Substitutions in a nanobody against a phage nucleoside deoxyribosyltransferase

The surface this nanobody covers is a patch of helices and neighbouring loops on the nucleoside deoxyribosyltransferase of Mycobacterium virus Wildcat, where charged side chains lie among hydrophobic ones. All structures and binding effects here are computed rather than measured, and the predictions may be mistaken.

Target sequence: MVVYMKTYIAGPMSGIPEYNHPAFNAMAKRLRDVGIDVLNPAEIDAADPHDMPVQPWEFYLRRDLELVAREVDRMVMLPGWRESKGARLEHHVGKALKMEIVYPSRFEEWFEEQQKKAYQYA

Starting binder, a VHH of 113 residues: EVQLVESGGGVVQPGGSLRLSCVASRITVSESSMAWYRQTPGNQRDWLATIMRSGLTAYADSVKGRFTVSRDNAKNTVYLQMNSLRPEDTALYYCRDEAGQYWGQGTLVTVSS

Computed backbone of the complex, before any changes:
């Protein structure tokens, strides 16, 4: 039985080319390929730039923390997350809410587990 | 039993527009994360857009600015407005109830002159 868990991608964006969107989007695809519902902040940000004025960092943090707190069941941490103020804050919330948190050191094993589940219940 | 029924597909010329509908039964679309995917023969389904319980939307890069996902809670229906259609948008389009992990049967969109 596959348990539904909306999965948020957390990681560094500031100071990285393209706000690290390629790494976020690659992880989102990897998760969706095994049937997981993904909340990827890079996809939300890409939808916003032309529809509203540029906003301060706190605006995006408020949006993302609200979504994490209300909709997210699992968090995947991208490499470099420890160096990101936003990712550390989101991680703190995830831990406090006792979410499943997947760290980079576990990606290969964890994805193998998810692939087995997807095959079993596809 | 949960059912998702897509409609609105058809043949359209490049640059044209279509609006797809996904009518749900036995679930409430506003209480789920609802998404649109598409599939070409021999390939996996590609994610296009999601409308979350909160009403927030997200889009794949390939469709942003051209496609808009929305819902009408009174009709328990999710829409995909597709503008500026291109031949590469030709595919079978599915809606998905992400929370329940249910798929519709799909509606075919063909973009050709």
């Amino acid at each position: 039985m596959v348990v539904y868990m909306k999965t948020y991608i957390a990681g560094p964006m500031s100071g990285i080319p393209e706000y690290n969107h390629p790494a976020f989007n690659a992880m989102a695809k990897r998760l969706r390929d095994v049937g997981i519902d993904v909340l990827n902040p890079a996809e939300i940000d890409a939808a916003d730039p032309h529809d509203m004025p540029v906003q301060p960092w706190e605006f995006y943090l408020r949006r993302d923390l609200e979504l994490v707190a209300r909709e997210v069941d699992r968090m995947v941490m991208l490499p470099g997350w420890r160096e990101s103020k936003g990712a550390r804050l989101e991680h703190h919330v995830g831990k406090a809410l006792k979410m499943e948190i997947v760290y980079p050191s576990r990606f290969e094993e964890w994805f193998e587990e998810q692939q087995k589940k997807a095959y079993q219940y596809a | 039993e949960v059912q998702l029924v897509e409609s609105g597909g058809g043949v359209v010329q490049p640059g044209g527009s279509l609006r797809l509908s996904c009518v749900a039964s036995r679930i409430t679309v506003s209480e789920s994360s609802m998404a649109w995917y598409r599939q070409t023969p021999g390939n996996q389904r590609d994610w296009l857009a999601t409308i979350m319980r909160s009403g927030l939307t997200a889009y794949a890069d390939s469709v942003k600015g051209r496609f808009t996902v929305s819902r009408d809670n009174a009709k328990n229906t999710v829409y995909l407005q597709m503008n500026s259609l291109r031949p590469e948008d030709t595919a079978l389009y599915y809606c998905r109830d992400e929370a329940g992990q249910y798929w519709g049967q799909g509606t075919l969109v063909t973009v050709s002159s």

Numbering is sequential along each chain and follows no antibody scheme. In the starting model, the binder's CDR2 lies against target L39, E43, I44, L67 and E71. S33 in CDR1 reaches target K6 and D37, while CDR3 meets target Y4, G35 and D37. Framework residues W47 and K64 also touch the target. Each mutant carries one substitution and is compared with the current lead, which at first is the starting design.

Mutant 1. A99L, in CDR3, yields a binder predicted to grip the target far less firmly than the current lead. The original alanine rests against target Y4, whereas the leucine mutant has no reliable modelled placement. Leucine often pairs well with an aromatic ring, but here there may be room for only a small side chain. A99 stays.

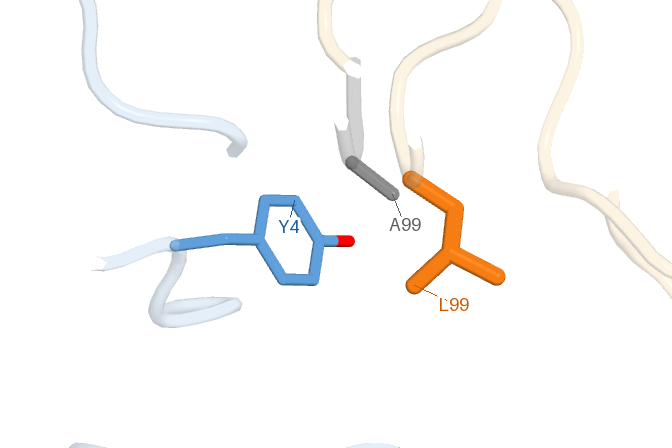
A99L beside target Y4, with the old side chain in gray, the new one in orange and target residues in blue. Dashes in these pictures mark polar contacts in a single prediction; only those that persist from model to model count as bonds in the text.

Mutant 2. With E98K, also in CDR3, predicted binding moves sharply downward. E98 lies against target D37, placing two negative charges close together. Lysine might seem a way to turn repulsion into attraction, yet the mutant cannot be placed with confidence, and the contacts do not explain why. E98 is kept.

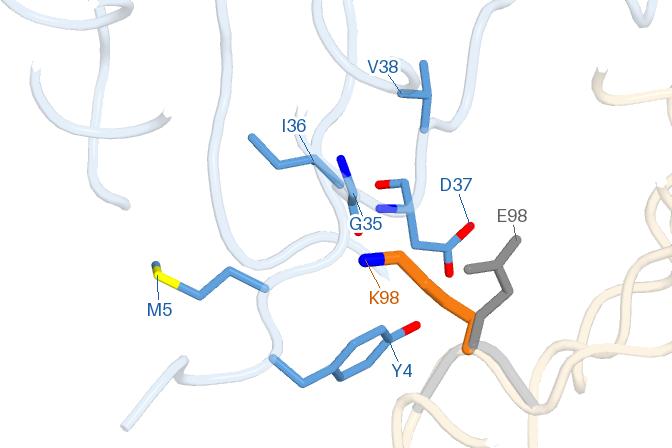
E98K laid onto the earlier design's pose, with target Y4, M5, G35, I36, D37 and V38.

Mutant 3. E98D amounts to a large predicted setback. Aspartate keeps the negative charge and is one methylene shorter, but the contact with target D37 gives way to an uncertain binding position. Since neither reversing nor keeping the charge works, glutamate's particular length and shape may matter. The substitution is dropped.

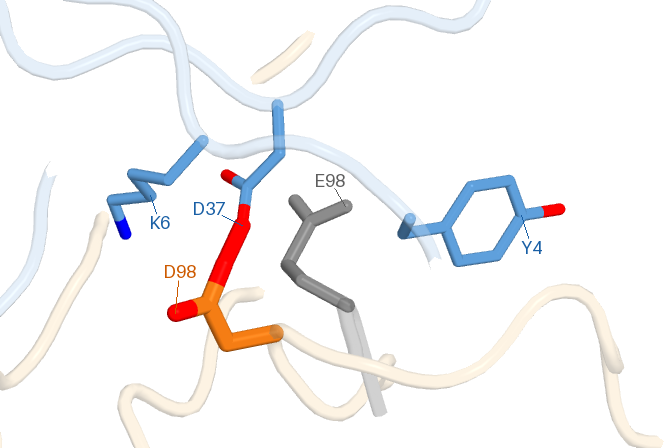
E98D with target Y4, K6 and D37.

Mutant 4. S33A, in CDR1, is predicted to be strongly affinity-lowering. The serine hydrogen bonds to target K6 and D37. Alanine lacks the hydroxyl, and without it no dependable complex emerges. This suggests that a small polar group here helps locate the binder on the charged patch, and S33 remains.

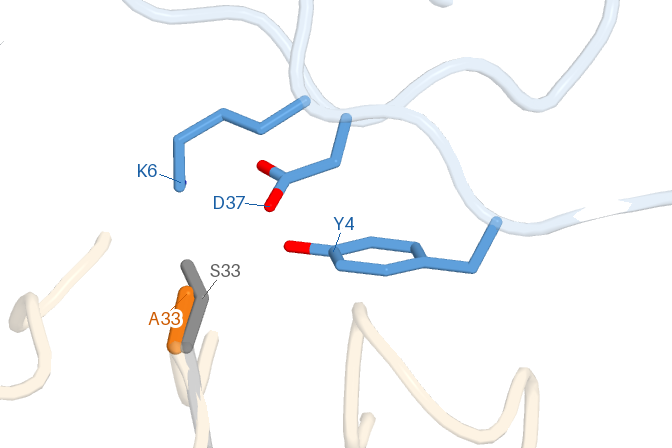
S33A laid onto the earlier design's pose, with target Y4, K6 and D37.

Mutant 5. For G100L, in CDR3, the computed binding verdict is very unfavorable. G100 makes no lasting contact with the target, and the leucine mutant has no well-defined position on it, so the contacts offer no explanation. Glycine can adopt backbone angles that other residues resist, and the loop may depend on that freedom. The lead is unchanged.

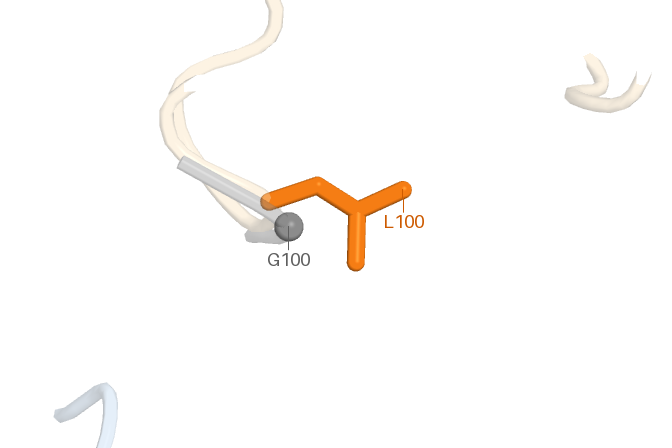
G100L, with no target residue near enough to be drawn.

Mutant 6. L56Y, in CDR2, is predicted to be a better binder than the current lead. Leucine sits against target I44 and L67, while tyrosine keeps L67 and trades I44 for R63. Elsewhere, binder Y59 gains a backbone-to-backbone hydrogen bond with target E43, and binder R96 loses its bond to the backbone of target G35. A broad ring with a polar tip plausibly suits a spot where a leucine adjoins an arginine. This mutant becomes the current lead.

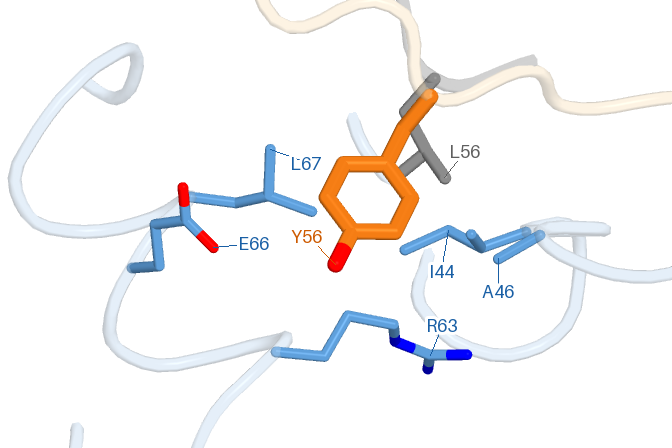
L56Y with target I44, A46, R63, E66 and L67.

Mutant 7. S54W, in CDR2, gives a binder expected to hold the target much more weakly than the current lead. S54 hydrogen bonds to target E71 through both its backbone and its side chain. With tryptophan, the model finds no convincing way to seat the binder. The large ring removes the hydroxyl and probably crowds a close polar contact. S54 is retained.

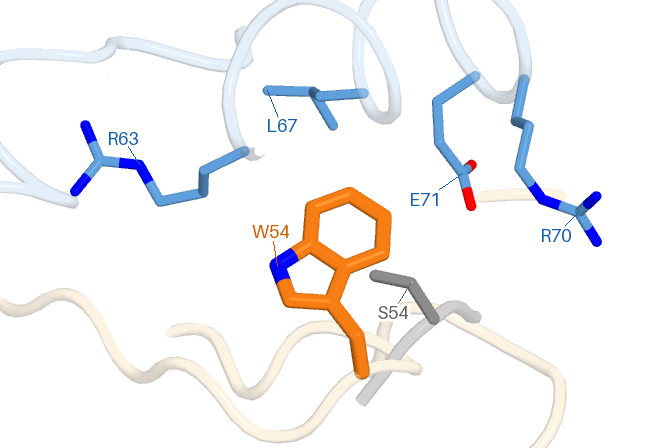
S54W with target R63, L67, R70 and E71.

Mutant 8. Y59I, at the end of CDR2, sends predicted binding upward. The tyrosine lies against target D45, and its backbone bonds to that of target E43. Isoleucine instead settles against target A46, and the backbone bond is not seen in this model. A compact aliphatic side chain likely matches the alanine's small nonpolar surface better than a long aromatic one. The current lead now carries L56Y and Y59I.

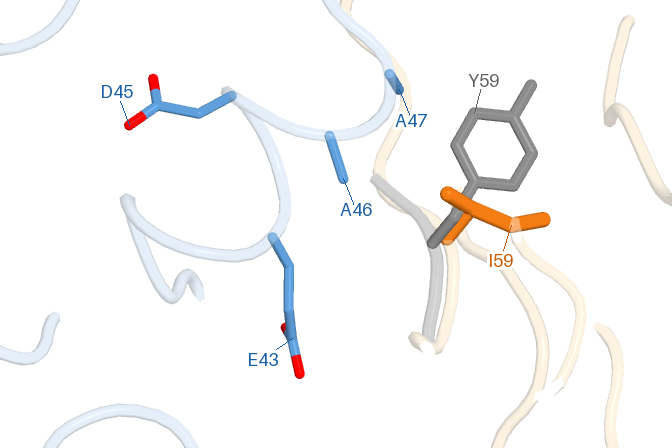
Y59I with target E43, D45, A46 and A47.

Mutant 9. M52E, in CDR2, comes out as a predicted improvement. Methionine makes hydrophobic contact with target L39 and I44. Glutamate forms a salt bridge with target K6, although it also sits near the like charge of target E71. Binder A58 picks up contact with target I44, and binder D61 loses a hydrogen bond to target N25. The salt bridge appears to outweigh the costs, perhaps helped by A58 covering I44. M52E joins the current lead.

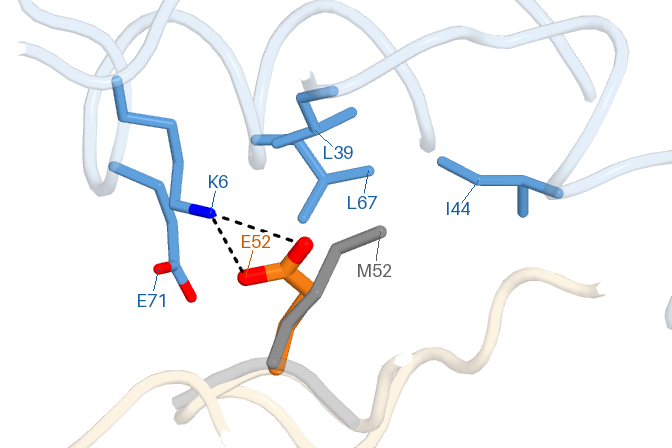
M52E with target K6, L39, I44, L67 and E71.

Mutant 10. A99S, in CDR3, is predicted to be affinity-preserving. Serine rests on target Y4 as alanine does, and its hydroxyl finds no new partner. Together with A99L, this suggests that size matters more than polarity at this position. With nothing gained, the lead keeps A99.

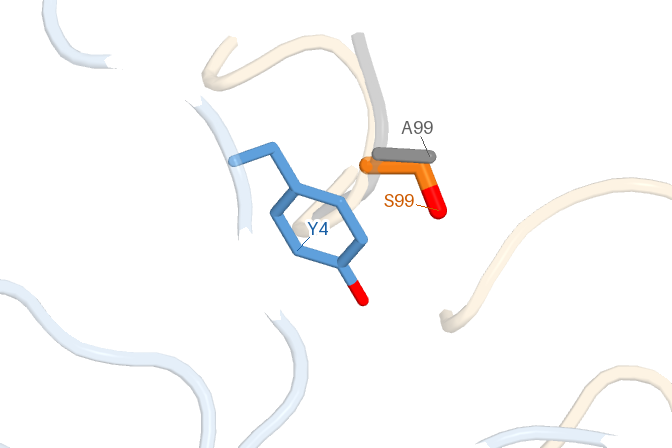
A99S beside target Y4.

Mutant 11. For R53I, in CDR2, the predicted effect on binding is strongly unfavorable. In the current lead, R53 hydrogen bonds to the backbone of target R70. Isoleucine makes no consistent contact, and the binder shifts to a different pose. A short, branched, nonpolar side chain has neither arginine's reach nor its hydrogen-bond donors, which may be needed to hold this loop in place. R53 stays.

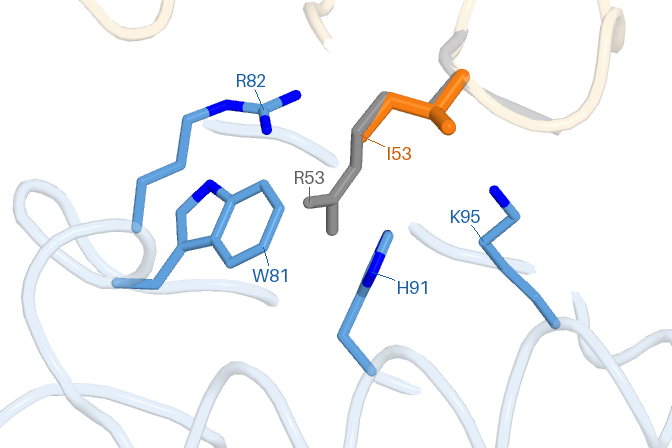
R53I, with the old binder laid onto the new pose and target W81, R82, H91 and K95 drawn.

Mutant 12. S54F, in CDR2, is modelled as a worse binder than the current lead. Phenylalanine leans on target R70 and E71 in place of serine's hydrogen bonds to E71. Binder R53 loses its bond to the target R70 backbone and lies against E71, while binder E52 is no longer close to that acid. As with tryptophan, added ring surface does not seem to repay the lost polar contacts. The substitution is not kept.

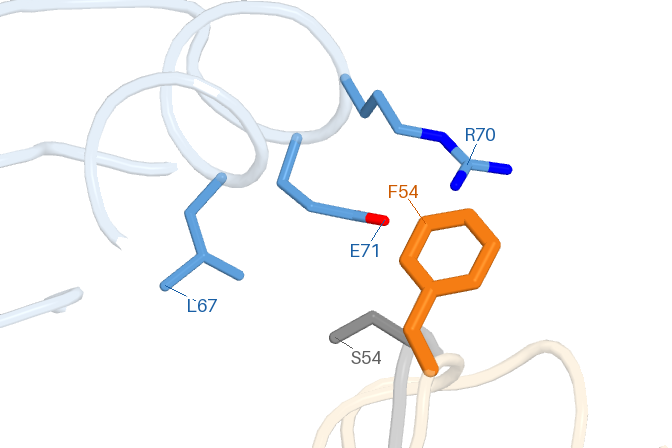
S54F with target L67, R70 and E71.

Mutant 13. Q101W, in CDR3, produces a much weaker predicted grip than the current lead has. Glutamine only grazes target V2, V3 and Y4. Tryptophan makes fuller contact with V2 and Y4, while binder R53 loses its hydrogen bond to the target R70 backbone. The added contact would be expected to help, so the size of the drop is not well explained, though the bulky ring may disturb the binder's seating. Q101 remains.

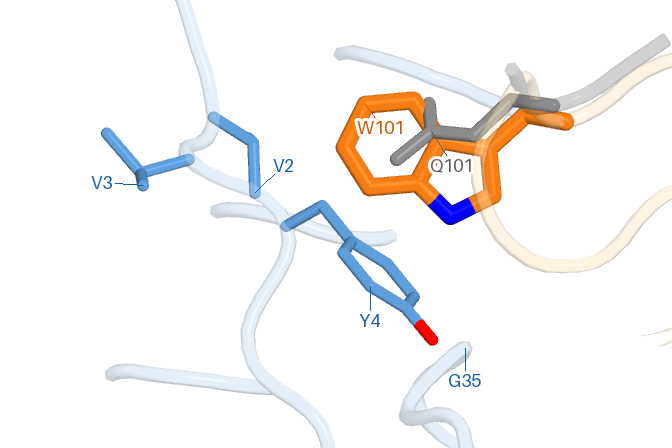
Q101W with target V2, V3, Y4 and G35.

Mutant 14. With Q101L, the direction of predicted binding is downward, though less steeply than with tryptophan. Leucine replaces glutamine's light touch on the target's N-terminal residues with packing against V2. The contacts show no clear cause for the loss. Both hydrophobic replacements fall short, so this edge of the interface may prefer a polar residue. The lead is unchanged.

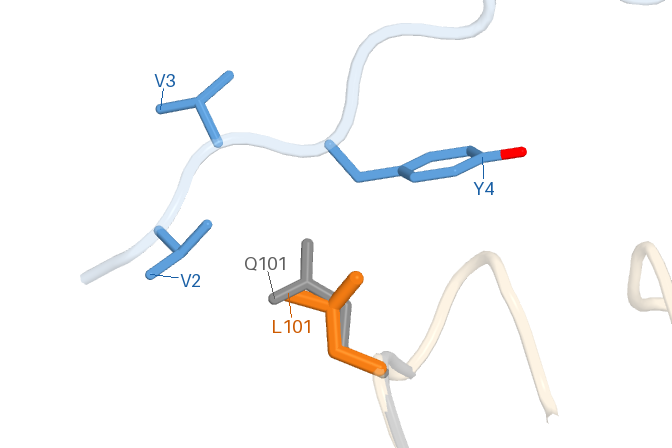
Q101L with target V2, V3 and Y4.

Mutant 15. S33T, in CDR1, is a major setback for predicted binding. In the current lead, S33 hydrogen bonds to target K6. Threonine also has a hydroxyl, yet the mutant has no trustworthy placement on the target. Its extra methyl may crowd the site or turn the hydroxyl away, so the position seems to demand serine's shape as well as its chemistry. S33 is kept.

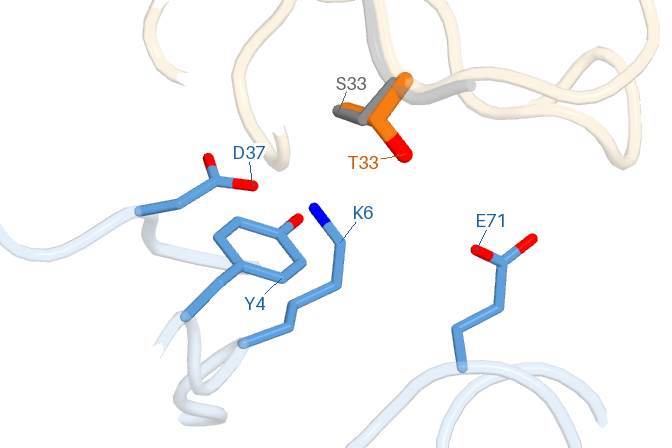
S33T laid onto the earlier design's pose, with target Y4, K6, D37 and E71.

Mutant 16. I59Y, which restores the starting residue in CDR2, is computed to be strongly affinity-lowering. In the current lead, I59 contacts target A46 and A47 and has a backbone-to-backbone hydrogen bond with target E43. Tyrosine retains only the A47 contact. Binder Y56 takes over target I44 from binder A58, and binder R53 comes near the like charge of target R70. The result supports the inference from Y59I that isoleucine fits here better, and I59 stays.

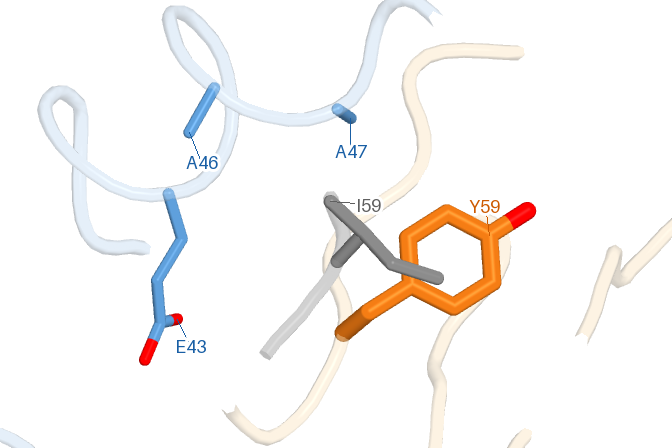
I59Y with target E43, A46 and A47.

Mutant 17. For T57K, in CDR2, the predicted verdict is neutral. Threonine and lysine alike only brush target E43, I44 and A47, and the new charge forms no salt bridge. Binder R53 loses its bond to the target R70 backbone at no evident cost, so that bond alone is unlikely to account for the declines in other mutants that lack it. The lead keeps T57.

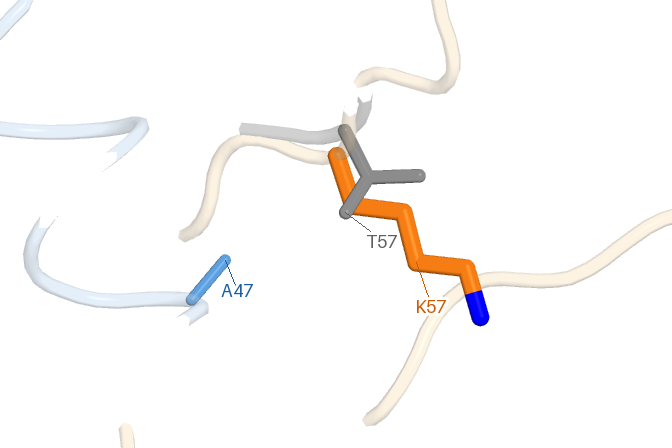
T57K beside target A47.

Mutant 18. S33K, in CDR1, is predicted to be a far worse binder than the current lead. Lysine forms a salt bridge with target D37 and a hydrogen bond to the backbone of target V38. However, it presses against the positive target K6, which serine hydrogen bonds to. Binder S54 also loses its bonds to target E71, and binder R53 its bond to the R70 backbone. Repulsion and bulk probably unseat CDR2, outweighing the new contacts. The substitution is discarded.

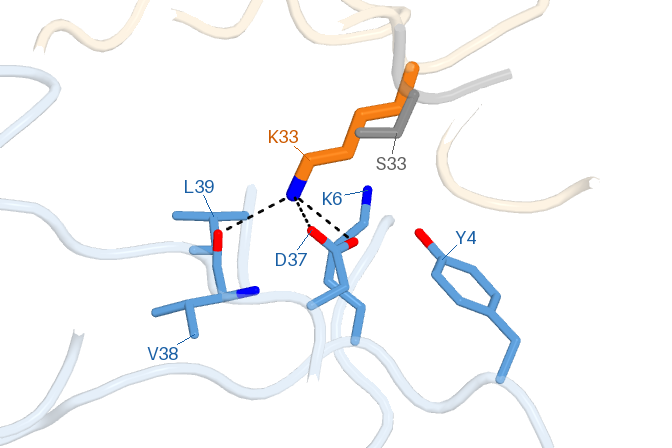
S33K with target Y4, K6, D37, V38 and L39.

The best design overall carries M52E, L56Y and Y59I, all in CDR2. It is predicted to bind far better than the starting design, and its interface is modelled with confidence.

Final sequence: EVQLVESGGGVVQPGGSLRLSCVASRITVSESSMAWYRQTPGNQRDWLATIERSGYTAIADSVKGRFTVSRDNAKNTVYLQMNSLRPEDTALYYCRDEAGQYWGQGTLVTVSS

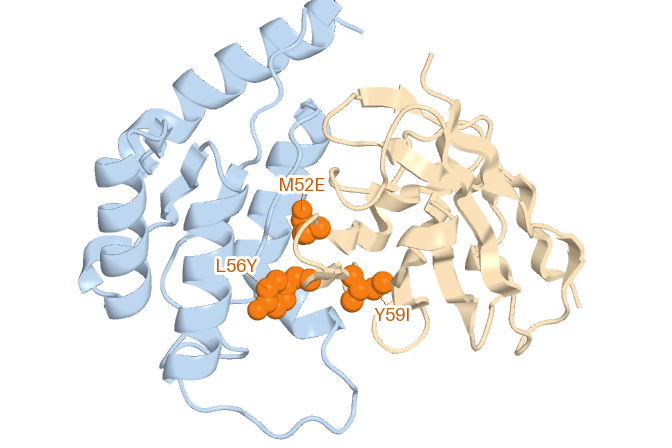
The whole final complex, with the target in pale blue, the binder in pale orange and the side chains that differ from the start as orange spheres.

On this target, the predictions favor a binder with precise polar contacts at K6 and E71. Target K6 is best served by a serine at binder position 33 and a glutamate at 52. Target E71 pairs with the small hydrogen-bonding S54, next to the long, polar R53. Along the target's helices, the models favor tyrosine at 56, which lies against R63 and L67 and, in the final design, hydrogen bonds to E66. They also favor the aliphatic isoleucine at 59, against target A46 and A47, with its backbone bonded to E43. Binder W47, A58 and K64 add contact but are not tested.

In CDR3, the predictions favor keeping E98, a small residue at 99 against target Y4, glycine at 100 and glutamine at 101. They argue against aromatic rings at 54 and 59, isoleucine at 53, added hydrophobic bulk at 99 to 101, and even conservative changes at 33 and 98. A nearby like charge is not always worth removing, and a lysine aimed at target D37 fares badly in the models from either position tried.